The target is an ASCH domain-containing protein from Alphaproteobacteria, or possibly one domain of it.

Target sequence: MNIALKAGLWYAYGRDARQDIQSRTTFQAVIAGERVSTTRFLSWPGHRRWAALKPGDLVRLYADRDMKGNSLVVEIESSRDINLATCSEELIQLWSRCEGWSVSKGRGLGKALGPALWLRHKLVHVDPQTAPAQASLF

Starting binder, 63 residues: MTKKEMEAFIKAVREIARNFKKEGDISARDADRLEEYAEELEEDPDNDDLVDEVRMYIIDIAF

Predicted complex (target, then binder):
Amino acid sequence: MNIALKAGLWYAYGRDARQDIQSRTTFQAVIAGERVSTTRFLSWPGHRRWAALKPGDLVRLYADRDMKGNSLVVEIESSRDINLATCSEELIQLWSRCEGWSVSKGRGLGKALGPALWLRHKLVHVDPQTAPAQASLF
Amino acid sequence: MTKKEMEAFIKAVREIARNFKKEGDISARDADRLEEYAEELEEDPDNDDLVDEVRMYIIDIAF
């Protein structure tokens, strides 16, 4: 069964190889249903790929930077701006529950990195962790 | 950045160095590098390229 995808993206970001390990950890949290959102700071140019996504879009997320191997598909549920440094306690508590990071970490990152795009997503499908599937016909 | 904005940024960098280290989110080495960056920013407060470098470093070590 083929799924019409808007995009394929590496789930974490950054330039350091340590990010591959962290990306796999957050990827497993998405699979487990423990993480249902992602935060993309506007000060980092990588956010623009995420800013193009709209509710209802299907996105393939890859665990590794080379965008091969383990992947899953999420549906974007919502997208909004958030300022983790200044937003209400109620909002950052919700963010903390959805993102799986502490309020303290969120506040610190907000102060240093500024406003962010906050996308909530729903897990649709987890692909096999084996050889690439045959290309879709027709 | 204004002088006031740079002072707030430097304060935020030092807060990450202390608090993220305390919580185990970054290593002692990463925290030391952030403190070095804060000192560099104090000595060169008009250096927008350094600000970008520090932000990218924070992304690299915290995510």
């Amino acid at each position: 069964m083929n799924i019409a995808l808007k995009a394929g993206l590496w789930y974490a970001y950054g330039r350091d190889a340590r990010q591959d390990i962290q990306s796999r950890t957050t990827f497993q949290a998405v699979i487990a249903g423990e993480r249902v959102s992602t935060t993309r700071f506007l000060s980092w140019p990588g956010h623009r790929r995420w800013a193009a996504l709209k509710p209802g879009d299907l996105v393939r997320l890859y665990a590794d930077r080379d965008m091969k191997g383990n992947s899953l598909v999420v549906e974007i549920e919502s997208s909004r701006d958030i300022n983790l440094a200044t937003c209400s306690e109620e909002l950052i508590q919700l963010w903390s529950r959805c993102e799986g990071w502490s309020v303290s970490k969120g506040r610190g990152l907000g102060k240093a990195l500024g406003p962010a795009l906050w996308l909530r997503h729903k897990l649709v499908h987890v692909d096999p962790q084996t050889a690439p599937a045959q290309a879709s016909l027709f | 950045m204004t002088k006031k904005e740079m002072e707030a940024f430097i304060k935020a960098v030092r807060e990450i160095a202390r608090n993220f280290k305390k919580e185990g989110d970054i290593s002692a080495r990463d925290a030391d590098r952030l403190e070095e960056y804060a000192e560099e920013l104090e000595e060169d407060p008009d250096n927008d390229d350094l600000v970008d470098e520090v932000r990218m470093y924070i992304i690299d070590i915290a995510f």

The target's site combines loop residues, including Y13, R15, W44 and W101, with helical stretches around R18 and from K105 to L113. The three-helix binder met it mainly through helices 1 and 3. All structures and outcomes here were computed rather than measured, with each mutant judged by its predicted interface.

## Mutant 1

F9N, E15R and D25H together ranked far worse than the starting design. F9 and E15, in helix 1, had rested against target A112 and formed a salt bridge with target K111, respectively, while loop residue D25 grazed target K105. The mutant could not be placed reliably, so its contacts were unknown, but arginine may have repelled K111.

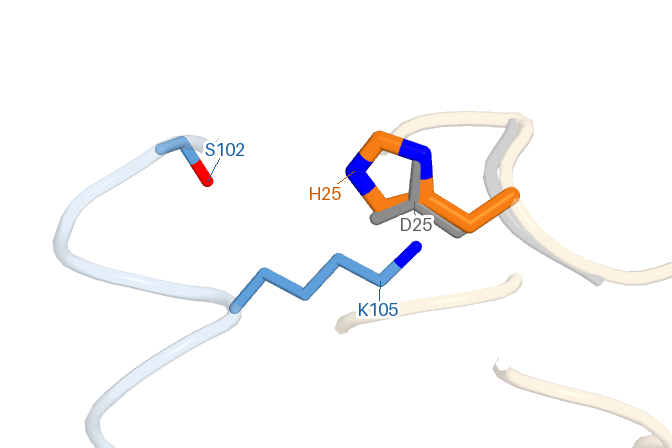
D25H overlaid on the starting pose near target S102 and K105, with the old side chain gray, the new one orange and target residues blue. In every panel, a dashed line is a polar contact in that particular model; the text counts only contacts that most of the models share.

## Mutant 2

E15K, I16L and D25A were predicted to weaken binding greatly. Position 15 again turned positive opposite target K111, and leucine reshaped the helix 1 side chain lying on target G108. No dependable complex emerged, and charge reversal was only one possible cause.

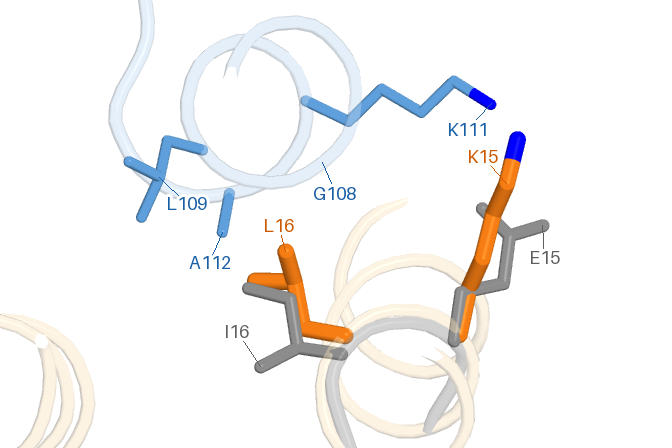
I16L and E15K overlaid on the starting pose beside target G108, L109, K111 and A112.

## Mutant 3

With F9M, D60Y and I61Q, the design ranked much lower. In helix 3, I61 had only brushed target R18 and Q19, but D60 had formed a salt bridge with target R15 and a hydrogen bond to its backbone. The new arrangement was uncertain, though a bulky, neutral tyrosine seemed a poor substitute for that aspartate.

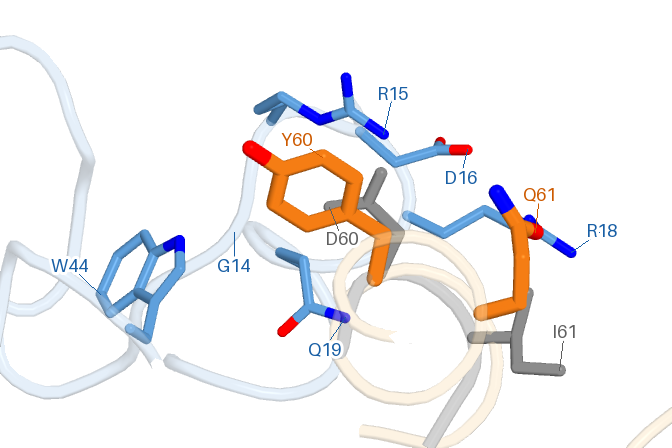
D60Y and I61Q overlaid on the starting pose near target R15, D16, R18 and Q19.

## Mutant 4

Predicted binding was sharply reduced by F9V, D30W and M56W. D30, in helix 2, had paired with target R18, and M56, in helix 3, had nestled against target R15 and W44. Rigid tryptophans could have removed the charge pairing and crowded methionine's space, but no trustworthy structure confirmed this.

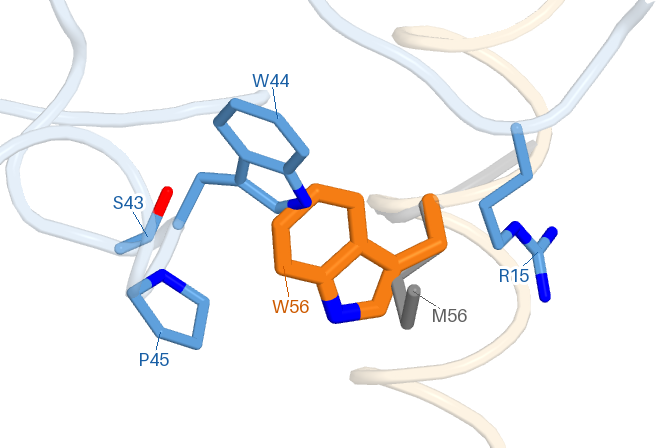
M56W overlaid on the starting pose beside target R15, S43, W44 and P45.

## Mutant 5

I59M, I61D and F63L ranked far worse. I59, in helix 3, had sat against target Y13, W44 and L113, and the terminal F63 against target Y13, F41, W101 and L109. Both stayed hydrophobic, so altered shape or the new charge at 61 may have mattered, although the binding mode was unresolved.

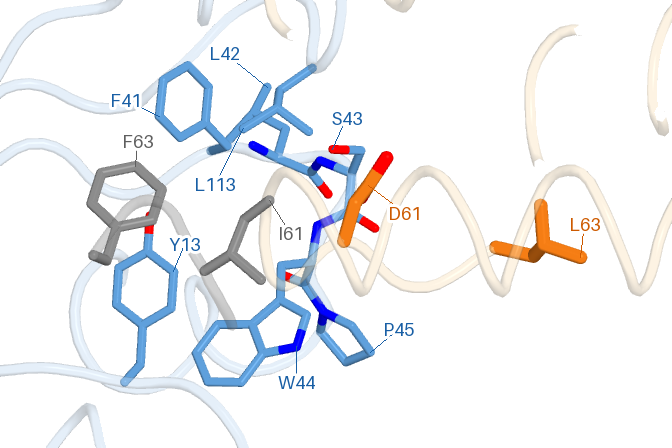
F63L and I61D overlaid on the starting pose, with target Y13, F41, W44 and L113.

## Mutant 6

The combination of F9L, D25L and Y57I ranked much lower and gave no credible pose. Y57, in helix 3, had merely skimmed target R15, and leucine could plausibly have covered target A112 as F9 did. The old contacts did not explain so large a drop.

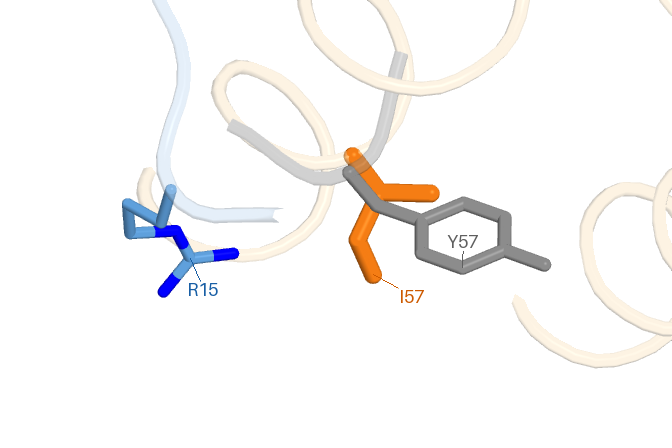
Y57I overlaid on the starting pose next to target R15.

## Mutant 7

I16V, S27T and R55K ranked better, and this mutant became the running best. The smaller V16 still lay on target G108, and loop position 27 had no persistent target contact before or after. In helix 3, R55 had touched target S43 and L113 and hydrogen-bonded to the backbone of target A112, whereas K55 kept only L113.

Elsewhere, binder E23 gained a hydrogen bond to target S104. Smaller side chains may have let the binder settle differently, but no single replacement could be credited.

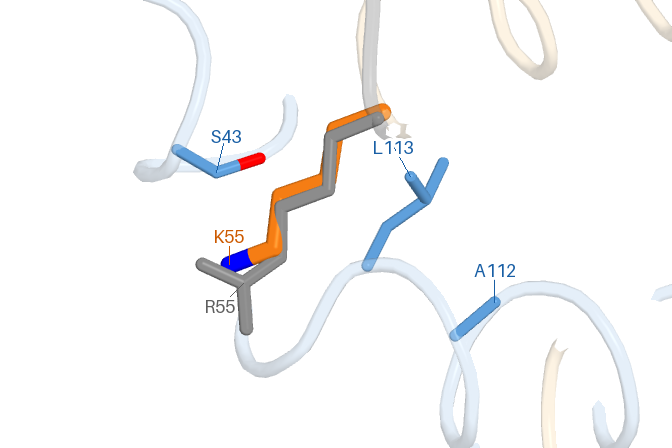
R55K beside target S43, A112 and L113.

## Mutant 8

Added to the new running best, E53D, K55V and I58F were predicted to weaken binding greatly. In helix 3, E53 had formed a salt bridge with target R15, while K55 and I58 both leaned on target L113. With the placement now unreliable, shorter reach at 53 and 55 and excess bulk at 58 remained conjectures.

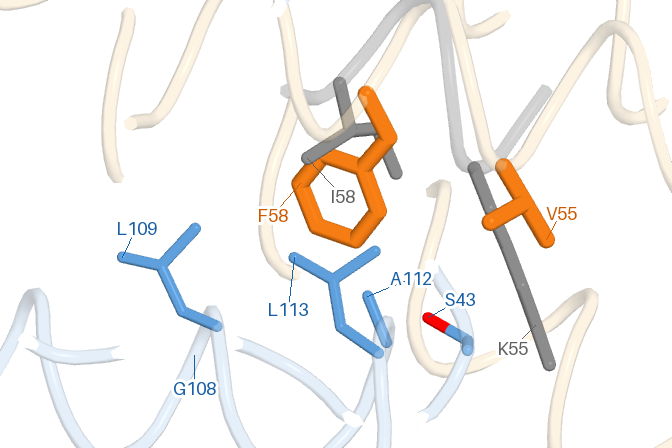
I58F and K55V overlaid on the running best's pose near target L109, A112 and L113.

## Mutant 9

E23Q, K55W and D60N ranked far below the running best. Amides might have preserved the hydrogen bonds from E23 to target S104 and from D60 to target R15, but they removed negative charge near a basic site. Tryptophan may also have fitted target L113 less well than flexible lysine. No clear pose was available to tell.

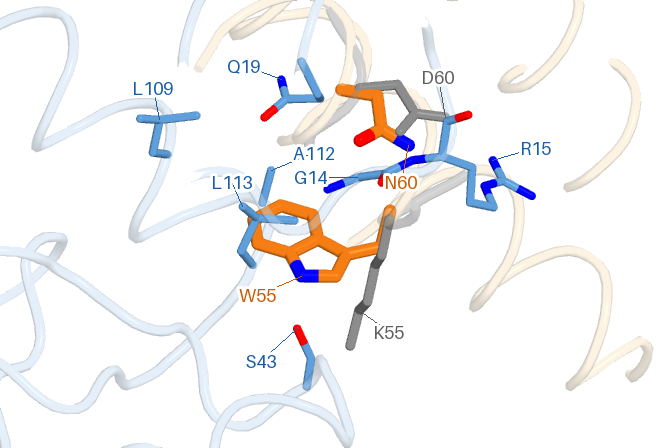
D60N and K55W overlaid on the running best's pose near target R15, Q19, A112 and L113.

## Mutant 10

Predicted binding fell steeply with F20Y, E53S and D60Y. F20, in helix 1, had covered target K105, G108 and L109, where an added hydroxyl might be hard to bury. The other replacements removed acidic partners of target R15. Any of them could have left the complex so poorly defined.

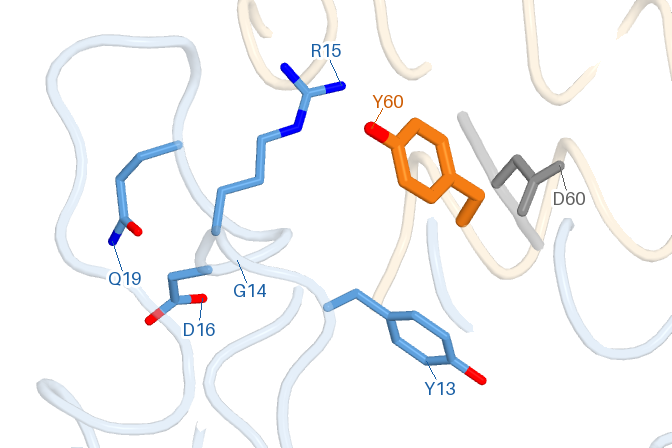
D60Y among target Y13, G14, R15, D16 and Q19.

## Mutant 11

D25Y, A28S and A62V ranked far worse. A28, in helix 2, had made no lasting contact, but D25 had lain against target K105, to which A62 hydrogen-bonded through its backbone. Valine keeps that backbone, yet its branching may have hindered a close approach. The modelled complex was too uncertain to check.

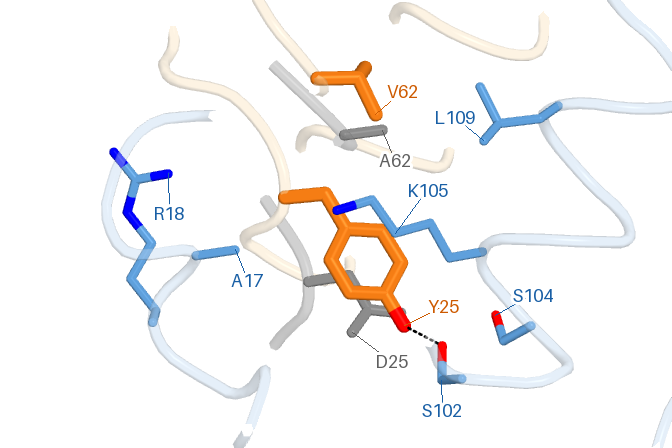
D25Y and A62V near target R18, S104, K105 and L109.

## Mutant 12

A large reduction in predicted binding followed D30Q, K55W and I61W. Both D30 and I61 had engaged target R18, by charge pairing and packing respectively. Neutralizing one and enlarging the other may have disturbed that spot, though the pose was doubtful and K55W had already appeared in a low-ranking mutant.

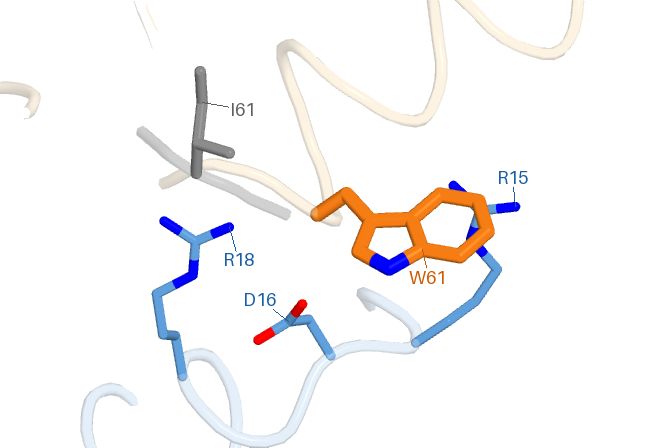
I61W overlaid on the running best's pose beside target R15, D16 and R18.

## Mutant 13

K55V, I58V and D60V ranked much lower, without a convincing complex. The first two shortened the side chains reaching target L113, and the third could not hydrogen-bond to the backbone of target R15. Three valines, which favor helices poorly, may also have destabilized helix 3.

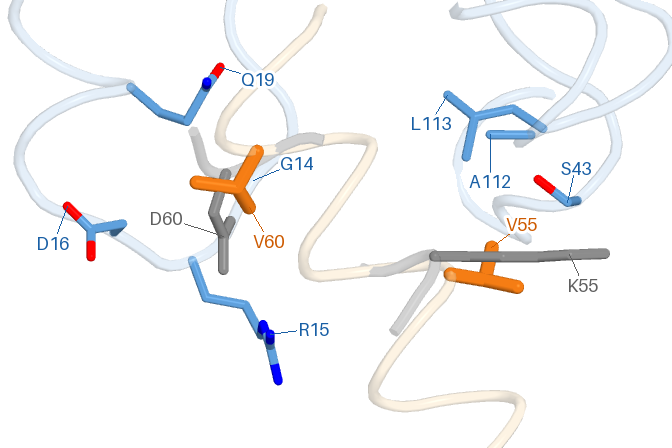
D60V and K55V overlaid on the running best's pose near target R15, Q19, A112 and L113.

## Mutant 14

E40A, D52S and F63T ranked far better, and became part of the running best. Positions 40 and 52, in helices 2 and 3, stayed out of regular contact with the target. T63 kept the packing against target W101 and L109, gave up target Y13, F41 and L113, and moved its backbone hydrogen bond from target Q22 to Q19. The bond between binder E23 and target S104 disappeared.

A small polar terminus may have seated more easily than phenylalanine, or the leucine of mutant 5. However, the two lost acids could have acted indirectly, and the contacts alone did not explain the gain.

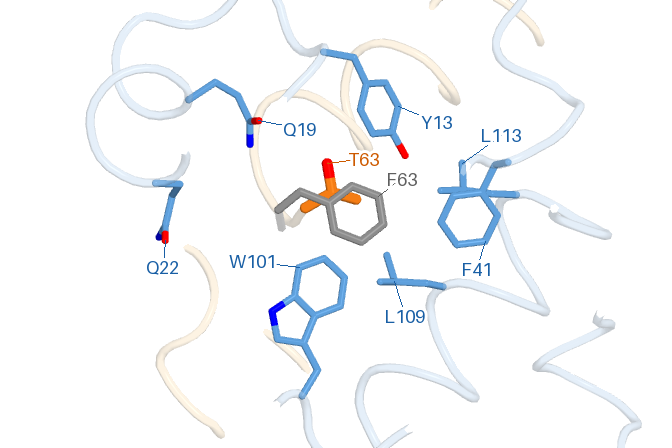
F63T among target Y13, Q19, Q22, F41, W101, L109 and L113.

## Mutant 15

On this background, D25E, D60N and A62Y were predicted to weaken binding greatly, leaving the new contacts undetermined. D60 had no longer formed a salt bridge with target R15 but still bonded to its backbone, which asparagine may do less well. Tyrosine may have crowded the approach of position 62 to target K105.

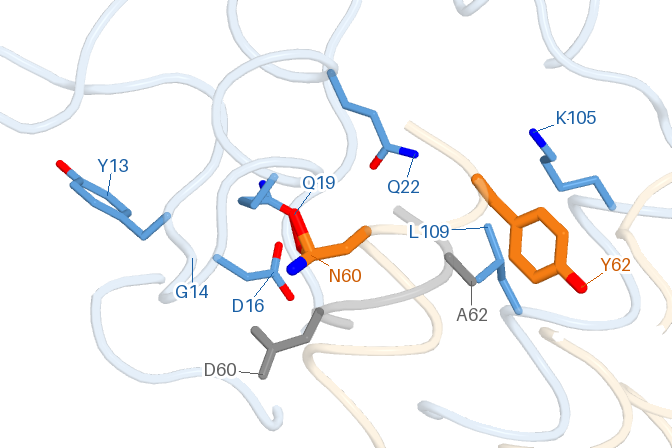
D60N and A62Y near target D16, Q19, Q22 and K105.

## Mutant 16

E15K, D30K and A62Q ranked far lower than the running best. The lysines replaced the salt bridge partners of target K111 and R18, inviting repulsion at both, while glutamine added bulk near target K105. Without a reliable structure, these effects could not be separated.

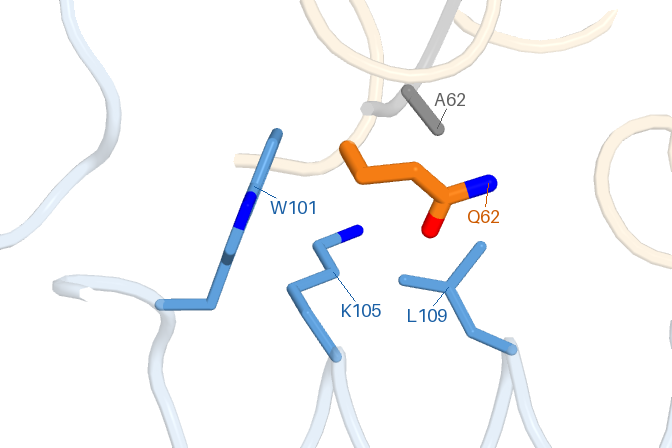
A62Q beside target W101, K105 and L109.

## What the predictions favor

Mutant 14 was the best overall, ranking far better than the start with a confidently predicted interface. It carried I16V, S27T, R55K, E40A, D52S and F63T.

Final sequence: MTKKEMEAFIKAVREVARNFKKEGDITARDADRLEEYAEALEEDPDNDDLVSEVKMYIIDIAT

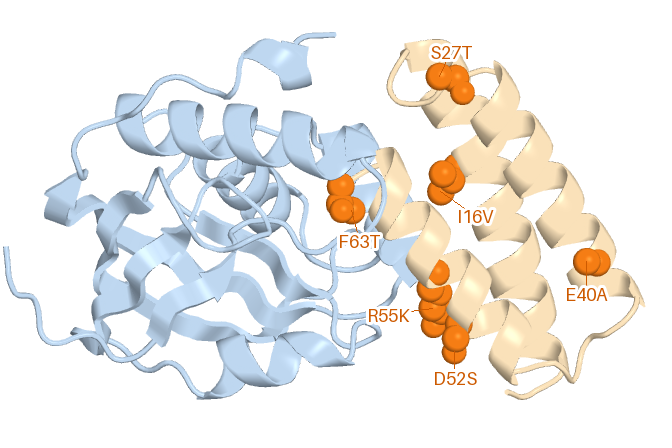
The final complex, with the target pale blue, the binder pale orange and side chains that differ from the start as orange spheres.

Every mutant carried three replacements, so preferences at single positions remain inferences. The predictions favored hydrophobic packing by binder F9, A12 and F20 along the target's K105 to L113 stretch. They also favored flexible K55 and aliphatic I58 against target L113, with M56 and I59 against target W44, and I61 against target R18.

Around this packing, the predictions favored acids: E15 facing target K111, D30 facing target R18, and D60 bonding to the backbone of target R15. Small residues suited the binder's end, where A62 and T63 offered backbone hydrogen bonds to target K105 and Q19.

The changes to avoid, judging by the low-ranking mutants, were removing or reversing those acids, replacing F9 or D25, enlarging A62, and introducing bulky aromatics into helix 3.